# Reshaping a minibinder against a Schlafen AlbA-2 domain

The binder covers a patch of helix, strand and loop on a Schlafen AlbA-2 domain-containing protein from Algoriphagus, where hydrophobic side chains lie among charged residues and exposed backbone. All structures and outcomes here are model predictions, and none has been measured.

Target sequence: MNKHNIEKFDEEFIKKVLKSEEGISLDFKLKVSSKEKIARTISALANTKGGIIVVGISDQKKITGIDPNEEMYMIQDANDKFCIPPANIDFETIKWIDEAPAYNEPSEKFILKAMIHPSKQEIKSPDKNGILKVYRRVNDQSTSTI

Starting binder, 68 residues: NRRKGLPEAHLRRILDEIRDMAREGEQETALGRAASLREYVREDPGLTEETRQRHLRAIDEVMEEVSQ

Predicted complex (target, then binder):
């Protein structure tokens, strides 16, 4: 799989994301903390309509910044080890300049855009007990189905 | 029909993670994952019977290893 990560400014995407709510095709994460949980999100997005996971934005719609390489690795590894079959995912790193950073906070910040392609084959990932399930988006949640 | 069976390289990555889970003390969950993976491989219409049996043997070896 070809995994080119593109770094760019994209003010239009940022403006759109800051006005958007999570839903069937859009999921926000502050950071990726659990490969199992993000794999369920990958499964759900791919099994519904595809969509975007945006990493580095708080619940309050503040861009906090992340290390895009670490977050990309976490998502790729989750896909490779927990999704069966693995989803098709493309990545973009988006730079953002915070014009009013907090004390000791960098002005240049990054968010990661993970684009999950819709899948014709159902993608499964394990639940908390290790059992493979098909997940789907219901509103802004990734919910297992039979 | 464009379905592809589970590739061997992907199976190995999943099995490596199952081993890691067991080494980290999550033996019961590791066995659950392996059993569920075994059922997936049994039912995978994209596999030849030769490849299916090879996959099943690899899973069985890991389940045995994890159970020790």
């Amino acid at each position: 799989m070809n995994k080119h990560n593109i770094e760019k400014f994209d003010e239009e995407f940022i403006k759109k994301v800051l006005k958007s709510e999570e839903g069937i095709s859009l999921d926000f994460k502050l950071k990726v903390s659990s490969k199992e949980k993000i794999a369920r999100t990958i499964s759900a997005l791919a099994n519904t309509k595809g969509g975007i996971i945006v990493v580095g934005i708080s619940d309050q719609k503040k861009i906090t910044g992340i290390d895009p390489n670490e977050e990309m690795y976490m998502i790729q590894d989750a896909n490779d080890k927990f999704c069966i079959p693995p989803a098709n995912i493309d990545f973009e790193t988006i730079k953002w300049i915070d014009e009013a950073p907090a004390y000791n906070e960098p002005s240049e910040k990054f968010i990661l855009k993970a684009m999950i392609h819709p899948s014709k084959q159902e993608i499964k990932s394990p639940d908390k007990n290790g059992i493979l399930k098909v997940y789907r988006r219901v509103n802004d949640q990734s919910t297992s189905t039979i | 029909n464009r379905r592809k069976g589970l590739p061997e390289a992907h199976l190995r990555r999943i099995l490596d993670e199952i081993r890691d889970m067991a080494r980290e003390g999550e033996q019961e969950t590791a066995l659950g994952r392996a059993a569920s993976l075994r059922e997936y491989v049994r039912e995978d219409p994209g596999l030849t019977e030769e490849t299916r049996q090879r996959h099943l043997r690899a899973i069985d070896e890991v389940m045995e290893e994890v159970s020790q």

On the binder's first helix, His10 hydrogen-bonds to the backbone of target Asp80 and Cys83 and rests against Ile84, Pro85 and Pro86. Binder Ile14 and Glu17 lie over target Lys81, Phe82 and Ile84. From the second helix, Thr29, Arg33, Ser36 and Tyr40 extend coverage to the target stretch from Lys124 to Leu132.

Each step applies swaps to the current lead, the best design so far.

## 1. K4M/R13A

If K4M/R13A is made, predicted binding is comparable to that of the start. Binder loop residue 4 grazes target Gln121 either way, while Ala13 keeps a faint contact with target Lys81 and loses one with Asp80. The starting design stays the current lead.

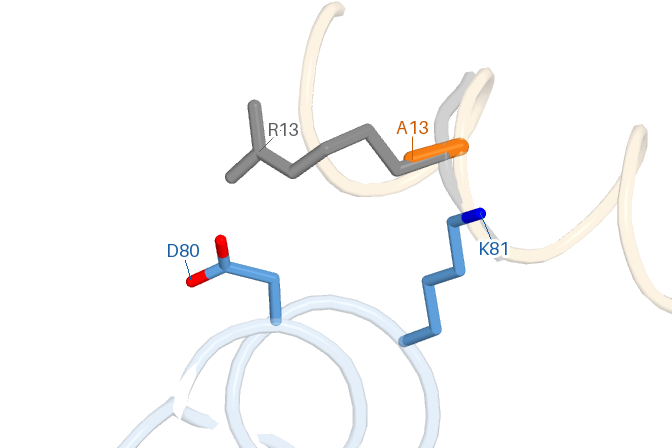
R13A beside target Asp80 and Lys81, with the old side chain gray, the new one orange and target residues blue. Only one of the repeated predictions is pictured each time, with dashes for its possible hydrogen bonds; the text counts only contacts that most of the models share.

## 2. R2D/I14P

Computed scoring places R2D/I14P far below the current lead, with no reliable bound structure. Binder Arg2 has no steady contact to lose, but Ile14 sits against target Lys81 and Ile84. Proline lacks the backbone hydrogen a helix needs, so it may distort the first helix.

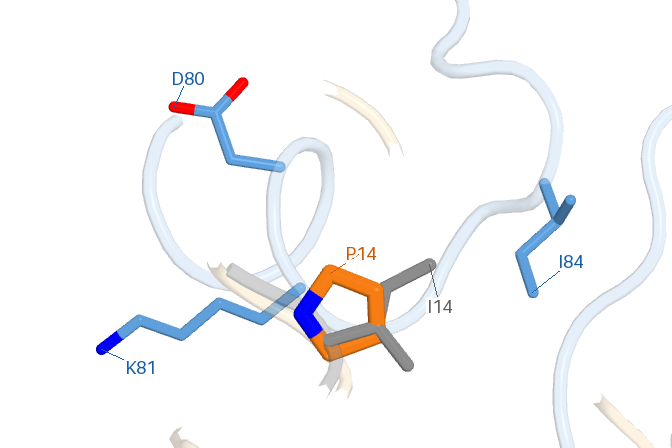
I14P overlaid on the earlier pose, with target Asp80, Lys81 and Ile84.

## 3. I14Q/Y40Q

Introduced into the binder, I14Q/Y40Q gives a severely compromised predicted affinity, and the pose becomes uncertain. Binder Ile14 and Tyr40 meet target Ile84 from different helices. Two polar glutamines probably cover this hydrophobic side chain poorly, though their effects cannot be separated.

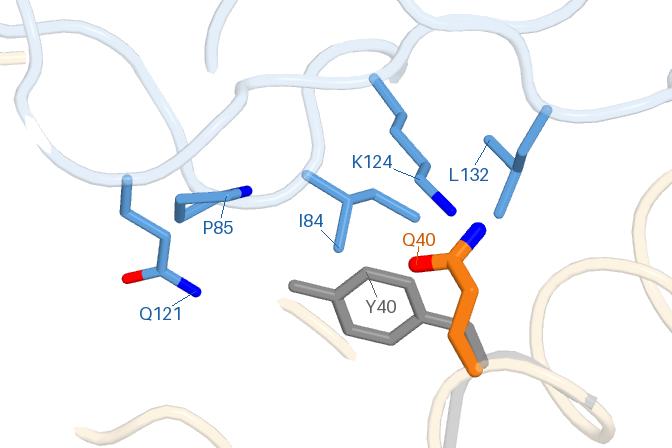
Y40Q overlaid on the earlier pose, with target Ile84, Lys124 and Leu132.

## 4. K4M/R13K

In a word, the prediction for K4M/R13K is better. Like their predecessors, Met4 only brushes target Gln121, and Lys13 target Asp80 and Lys81. Step 1 also has Met4, so lysine is favored over alanine at position 13 here, although such faint contacts do not explain the gain. Both swaps are carried forward.

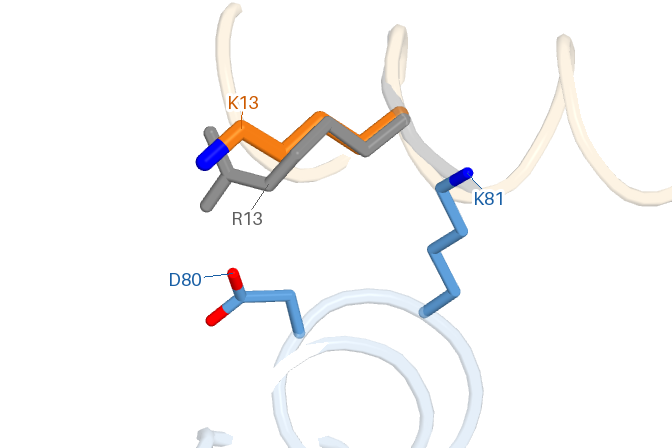
R13K beside target Asp80 and Lys81.

## 5. M4K/H10F/T51R

With M4K/H10F/T51R, binding is expected to be far poorer, and no dependable pose emerges. Binder position 4 simply reverts, and Thr51, on the third helix, has no steady target contact. The likeliest cause is Phe10, whose ring cannot make histidine's hydrogen bonds to the backbone of target Asp80 and Cys83.

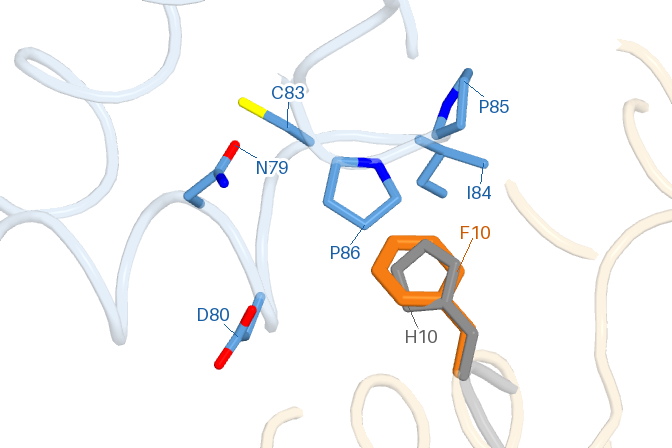
H10F overlaid on the earlier pose, with target Asp80, Cys83 and Pro86.

## 6. R3F/E17Q

The model ranks R3F/E17Q far below the current lead. In the binder's opening loop, Phe3 settles against target Gln121, whereas Arg3 in the current lead has no steady partner. Gln17 lies on target Lys81 and Phe82 just as Glu17 does. Removing a negative charge near a lysine could matter in this background, but the contacts do not account for the drop.

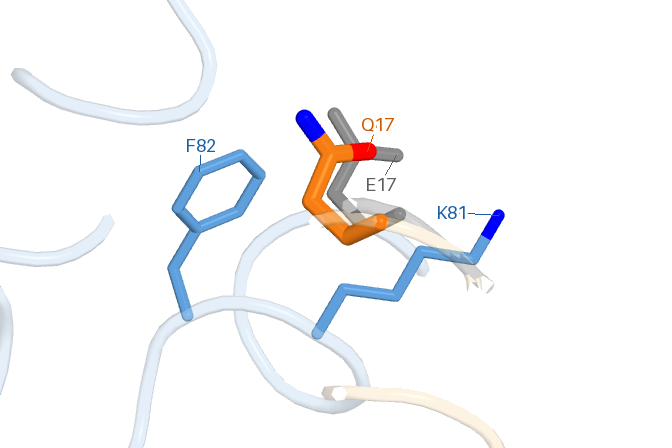
E17Q beside target Lys81 and Phe82.

## 7. I14L/R33Q

Introducing I14L/R33Q sharply reduces modelled affinity and leaves the complex unresolved. Binder Arg33 hydrogen-bonds to the backbone of target Lys81 and lies across Phe82, Pro126 and Gly130, a span the shorter glutamine may not cover. Leu14 also changes the branching next to target Ile84, so either swap could be responsible.

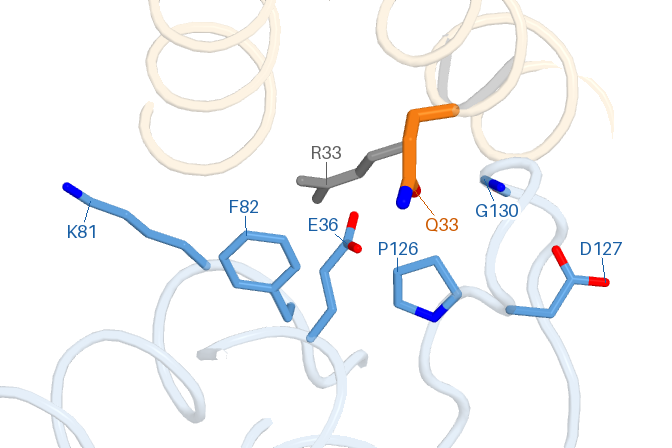
R33Q overlaid on the earlier pose, with target Lys81, Phe82, Pro126 and Gly130.

## 8. H10Q/Y40L

The computed verdict on H10Q/Y40L is much worse, without a trustworthy pose. Glutamine can hydrogen-bond but may miss the geometry binder His10 offers the target backbone. Leucine is hydrophobic, yet lacks the reach of Tyr40 across target Ile84, Lys124 and Leu132.

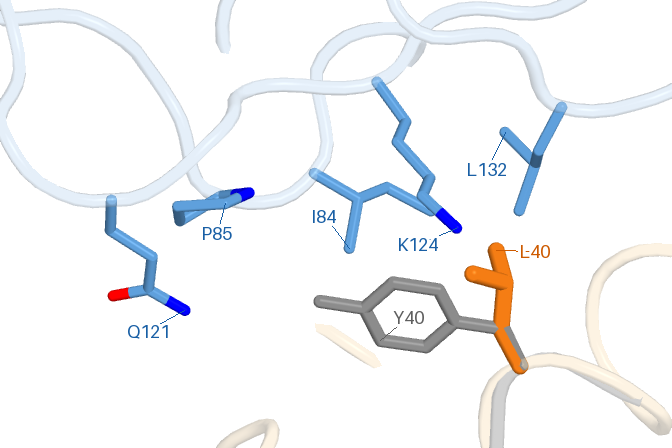
Y40L overlaid on the earlier pose, with target Ile84, Lys124 and Leu132.

## 9. L6F/I14E/E17A/R33I

If L6F/I14E/E17A/R33I is made, predicted binding is far weaker and placement is unreliable. Binder Leu6 only skims target Ile84, but the other swaps alter closer contacts. Glu14 would put a charge beside that isoleucine, Ala17 would cover less of target Phe82, and Ile33 cannot make arginine's hydrogen bond to target Lys81. Any of these could contribute.

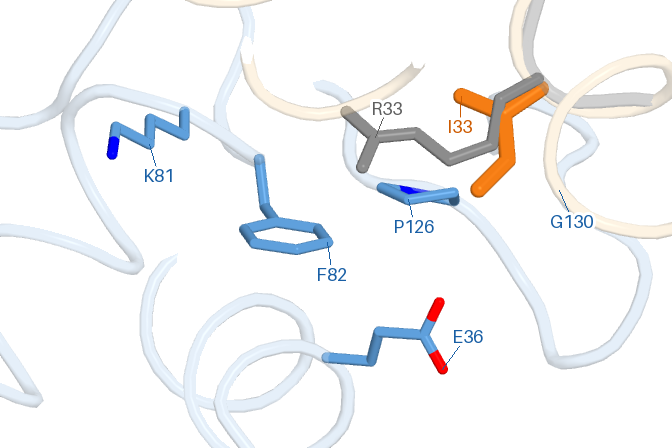
R33I overlaid on the earlier pose, with target Lys81, Phe82 and Pro126.

## 10. K13G/T29K/R33F

Computed scoring puts K13G/T29K/R33F far above the current lead. Where binder Thr29 only brushes the target around Asn129, Lys29 rests on that residue and forms a salt bridge with target Glu36.

Phe33 gives up arginine's hydrogen bond to target Lys81 but keeps Phe82, Pro126 and Gly130 and adds Ile84 and Leu132. Its backbone also hydrogen-bonds to that of target Gly130. Meanwhile, Gly13 just grazes target Lys81, and His10 loses its bond to target Cys83 and its packing on Pro85.

An aromatic ring on a hydrophobic patch and a new charge pair plausibly outweigh those losses, though neither is tested alone. All three swaps are carried forward.

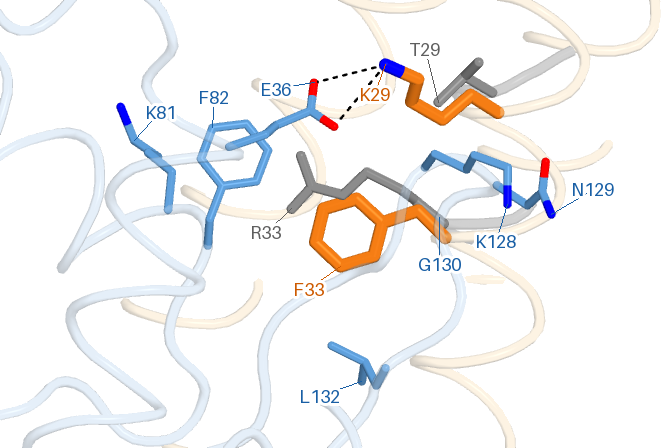
R33F and T29K with target Glu36, Phe82, Asn129, Gly130 and Leu132.

## 11. R2D/H10L/F33E/Y40E

Built into the binder, R2D/H10L/F33E/Y40E badly compromises expected affinity and yields no convincing complex. Binder Arg2 has no steady contact, but Leu10 cannot keep histidine's bond to target Asp80. The glutamates replace rings covering target Phe82, Ile84 and Leu132, where burying charge is probably costly.

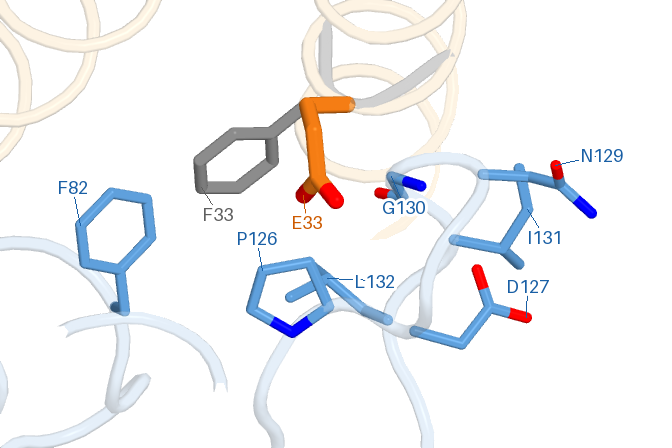
F33E overlaid on the earlier pose, with target Phe82, Pro126 and Leu132.

## 12. G13L/E17L/F33I/Y40F

Summed up briefly, G13L/E17L/F33I/Y40F is predicted to be much worse, with an uncertain pose. Both leucines would sit near target Lys81, Ile33 replaces the flat ring against target Phe82, and Phe40 lacks tyrosine's hydroxyl. No culprit is isolated, but hydrophobicity alone seems insufficient.

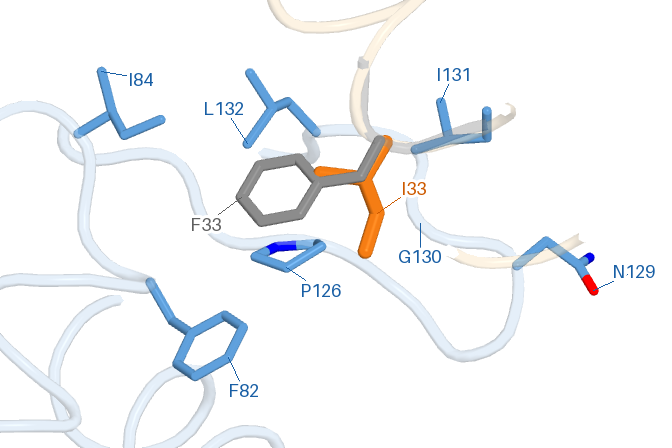
F33I overlaid on the earlier pose, with target Phe82, Ile84 and Leu132.

## 13. H10W/E17F

With H10W/E17F, binding is expected to be far poorer. Trp10 keeps the bond to target Asp80 and the contact with Pro86, adding Pro85, while Phe17 still covers target Lys81 and Phe82. Binder Glu26 even ceases to crowd the like-charged target Glu36. These contacts leave the loss unexplained.

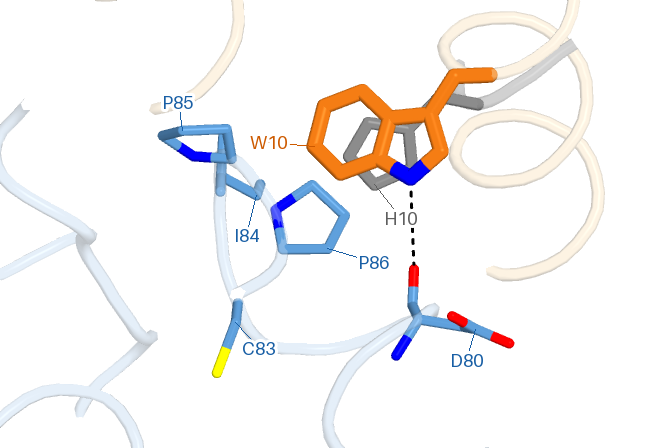
H10W beside target Asp80, Pro85 and Pro86.

## 14. L6F/K29R/Y40K

The model scores L6F/K29R/Y40K far below the current lead. Phe6 sits more closely on target Ile84, and Arg29 retains the salt bridge while adding target Lys128. Lys40 keeps target Ile84 but loses Lys124. Trading a ring for a positive charge near that lysine is a plausible, unproven cause.

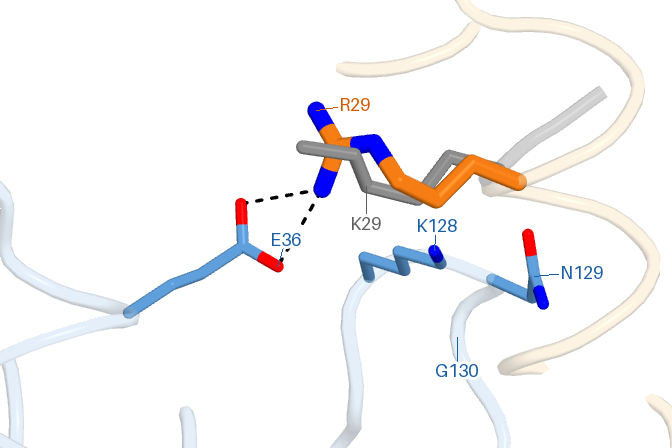
K29R beside target Glu36, Lys128 and Asn129.

## 15. H10V/E26H

Introducing H10V/E26H greatly lowers predicted affinity, and the binder cannot be placed reliably. His26 removes a negative charge from the binder loop near target Glu36, which in principle should help. Suspicion therefore falls on Val10, which cannot reproduce histidine's hydrogen bond to target Asp80.

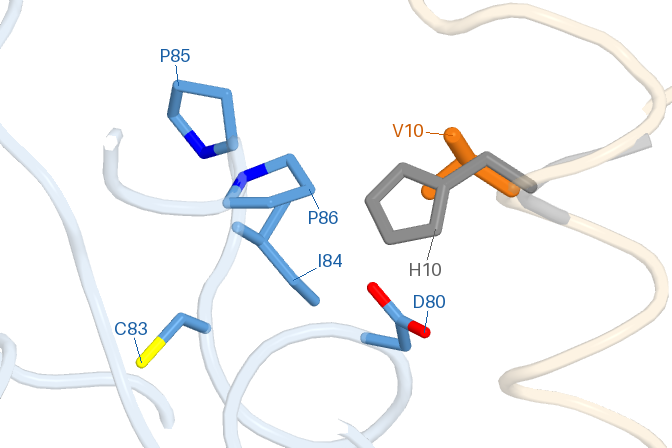
H10V overlaid on the earlier pose, with target Asp80, Cys83 and Pro86.

## 16. E26R/F33W/S36E

In short, the prediction for E26R/F33W/S36E is much worse, with no credible pose. Arg26 ought to suit target Glu36, but tryptophan may overfill the space Phe33 occupies. Binder Ser36 nestles against target Ile131 and Leu132 and bonds to the latter's backbone, so a larger, charged residue may also fit badly.

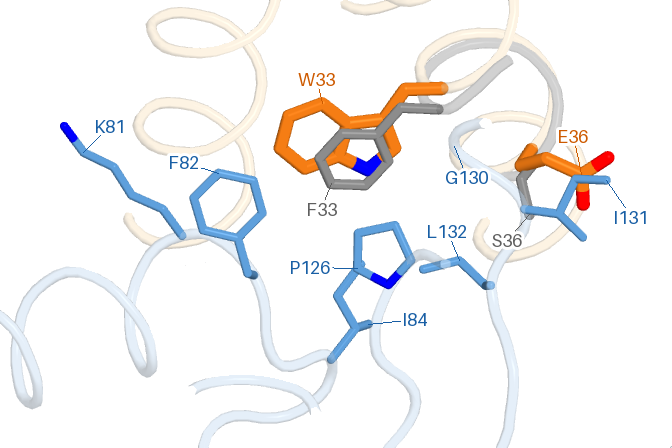
F33W and S36E overlaid on the earlier pose, with target Phe82, Ile131 and Leu132.

## 17. R3F/L6M/E17Q/G32A

If R3F/L6M/E17Q/G32A is made, binding is predicted to be better, and all four swaps are kept. Phe3 gains contact with target Gln121, and Gln17 stays on target Lys81 and Phe82. Like the residues they replace, Met6 only skims target Ile84, and Ala32 target Asn129 and Gly130. Elsewhere, His10 regains its bond to target Cys83, Tyr40 gains one to target Gln121, and Phe33 leaves target Ile84.

R3F/E17Q fares far worse in step 6, so its effect apparently depends on the surrounding sequence. Alanine may steady the second helix better than glycine, but no single swap can be credited.

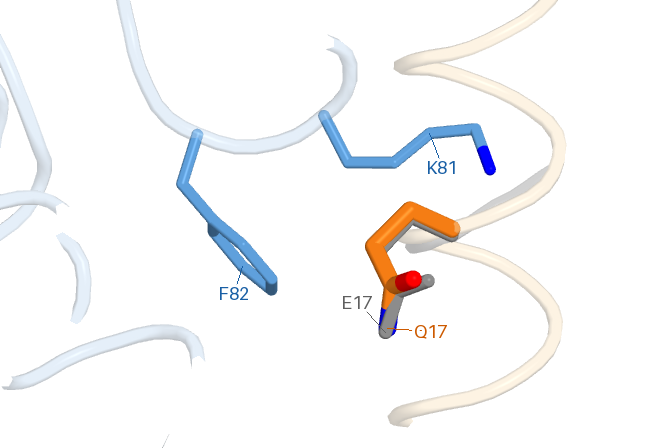
E17Q with target Lys81 and Phe82.

## What this target wants

The design from step 17 is the best overall, with predicted binding far better than that of the start.

Final sequence: NRFMGMPEAHLRGILDQIRDMAREGEQEKALAFAASLREYVREDPGLTEETRQRHLRAIDEVMEEVSQ

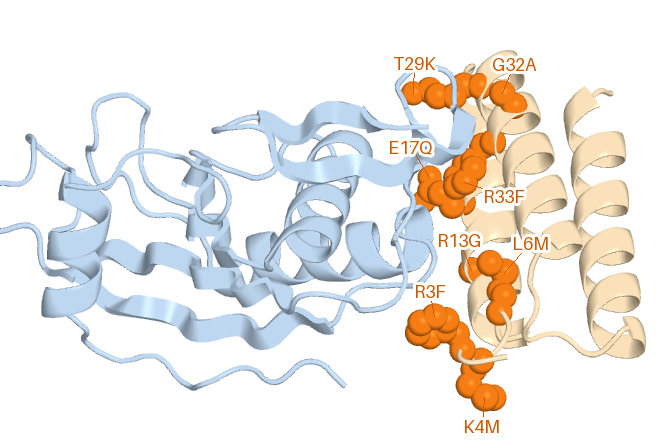
The final complex, with the target pale blue, the binder pale orange and side chains that differ from the start as orange spheres.

The predictions favor well-fitted rings over the target's hydrophobic patch, supported by hydrogen bonds to its backbone. That means histidine at binder position 10 for target Asp80 and Cys83, phenylalanine at 33 for target Phe82, Pro126 and Leu132, and isoleucine at 14 with tyrosine at 40 around target Ile84. The favored design also has a small, polar serine at 36 against target Leu132 and a lysine at 29 paired with target Glu36. Binder position 17 takes glutamate or, in a suitable background, glutamine.

The predictions disfavor designs with proline in the first helix, polar or charged replacements for Ile14 or Tyr40, an acid at 33 or 36, or any tested substitute for His10. Because swaps come in groups, these preferences are inferences, and extra contacts alone do not guarantee better predicted binding.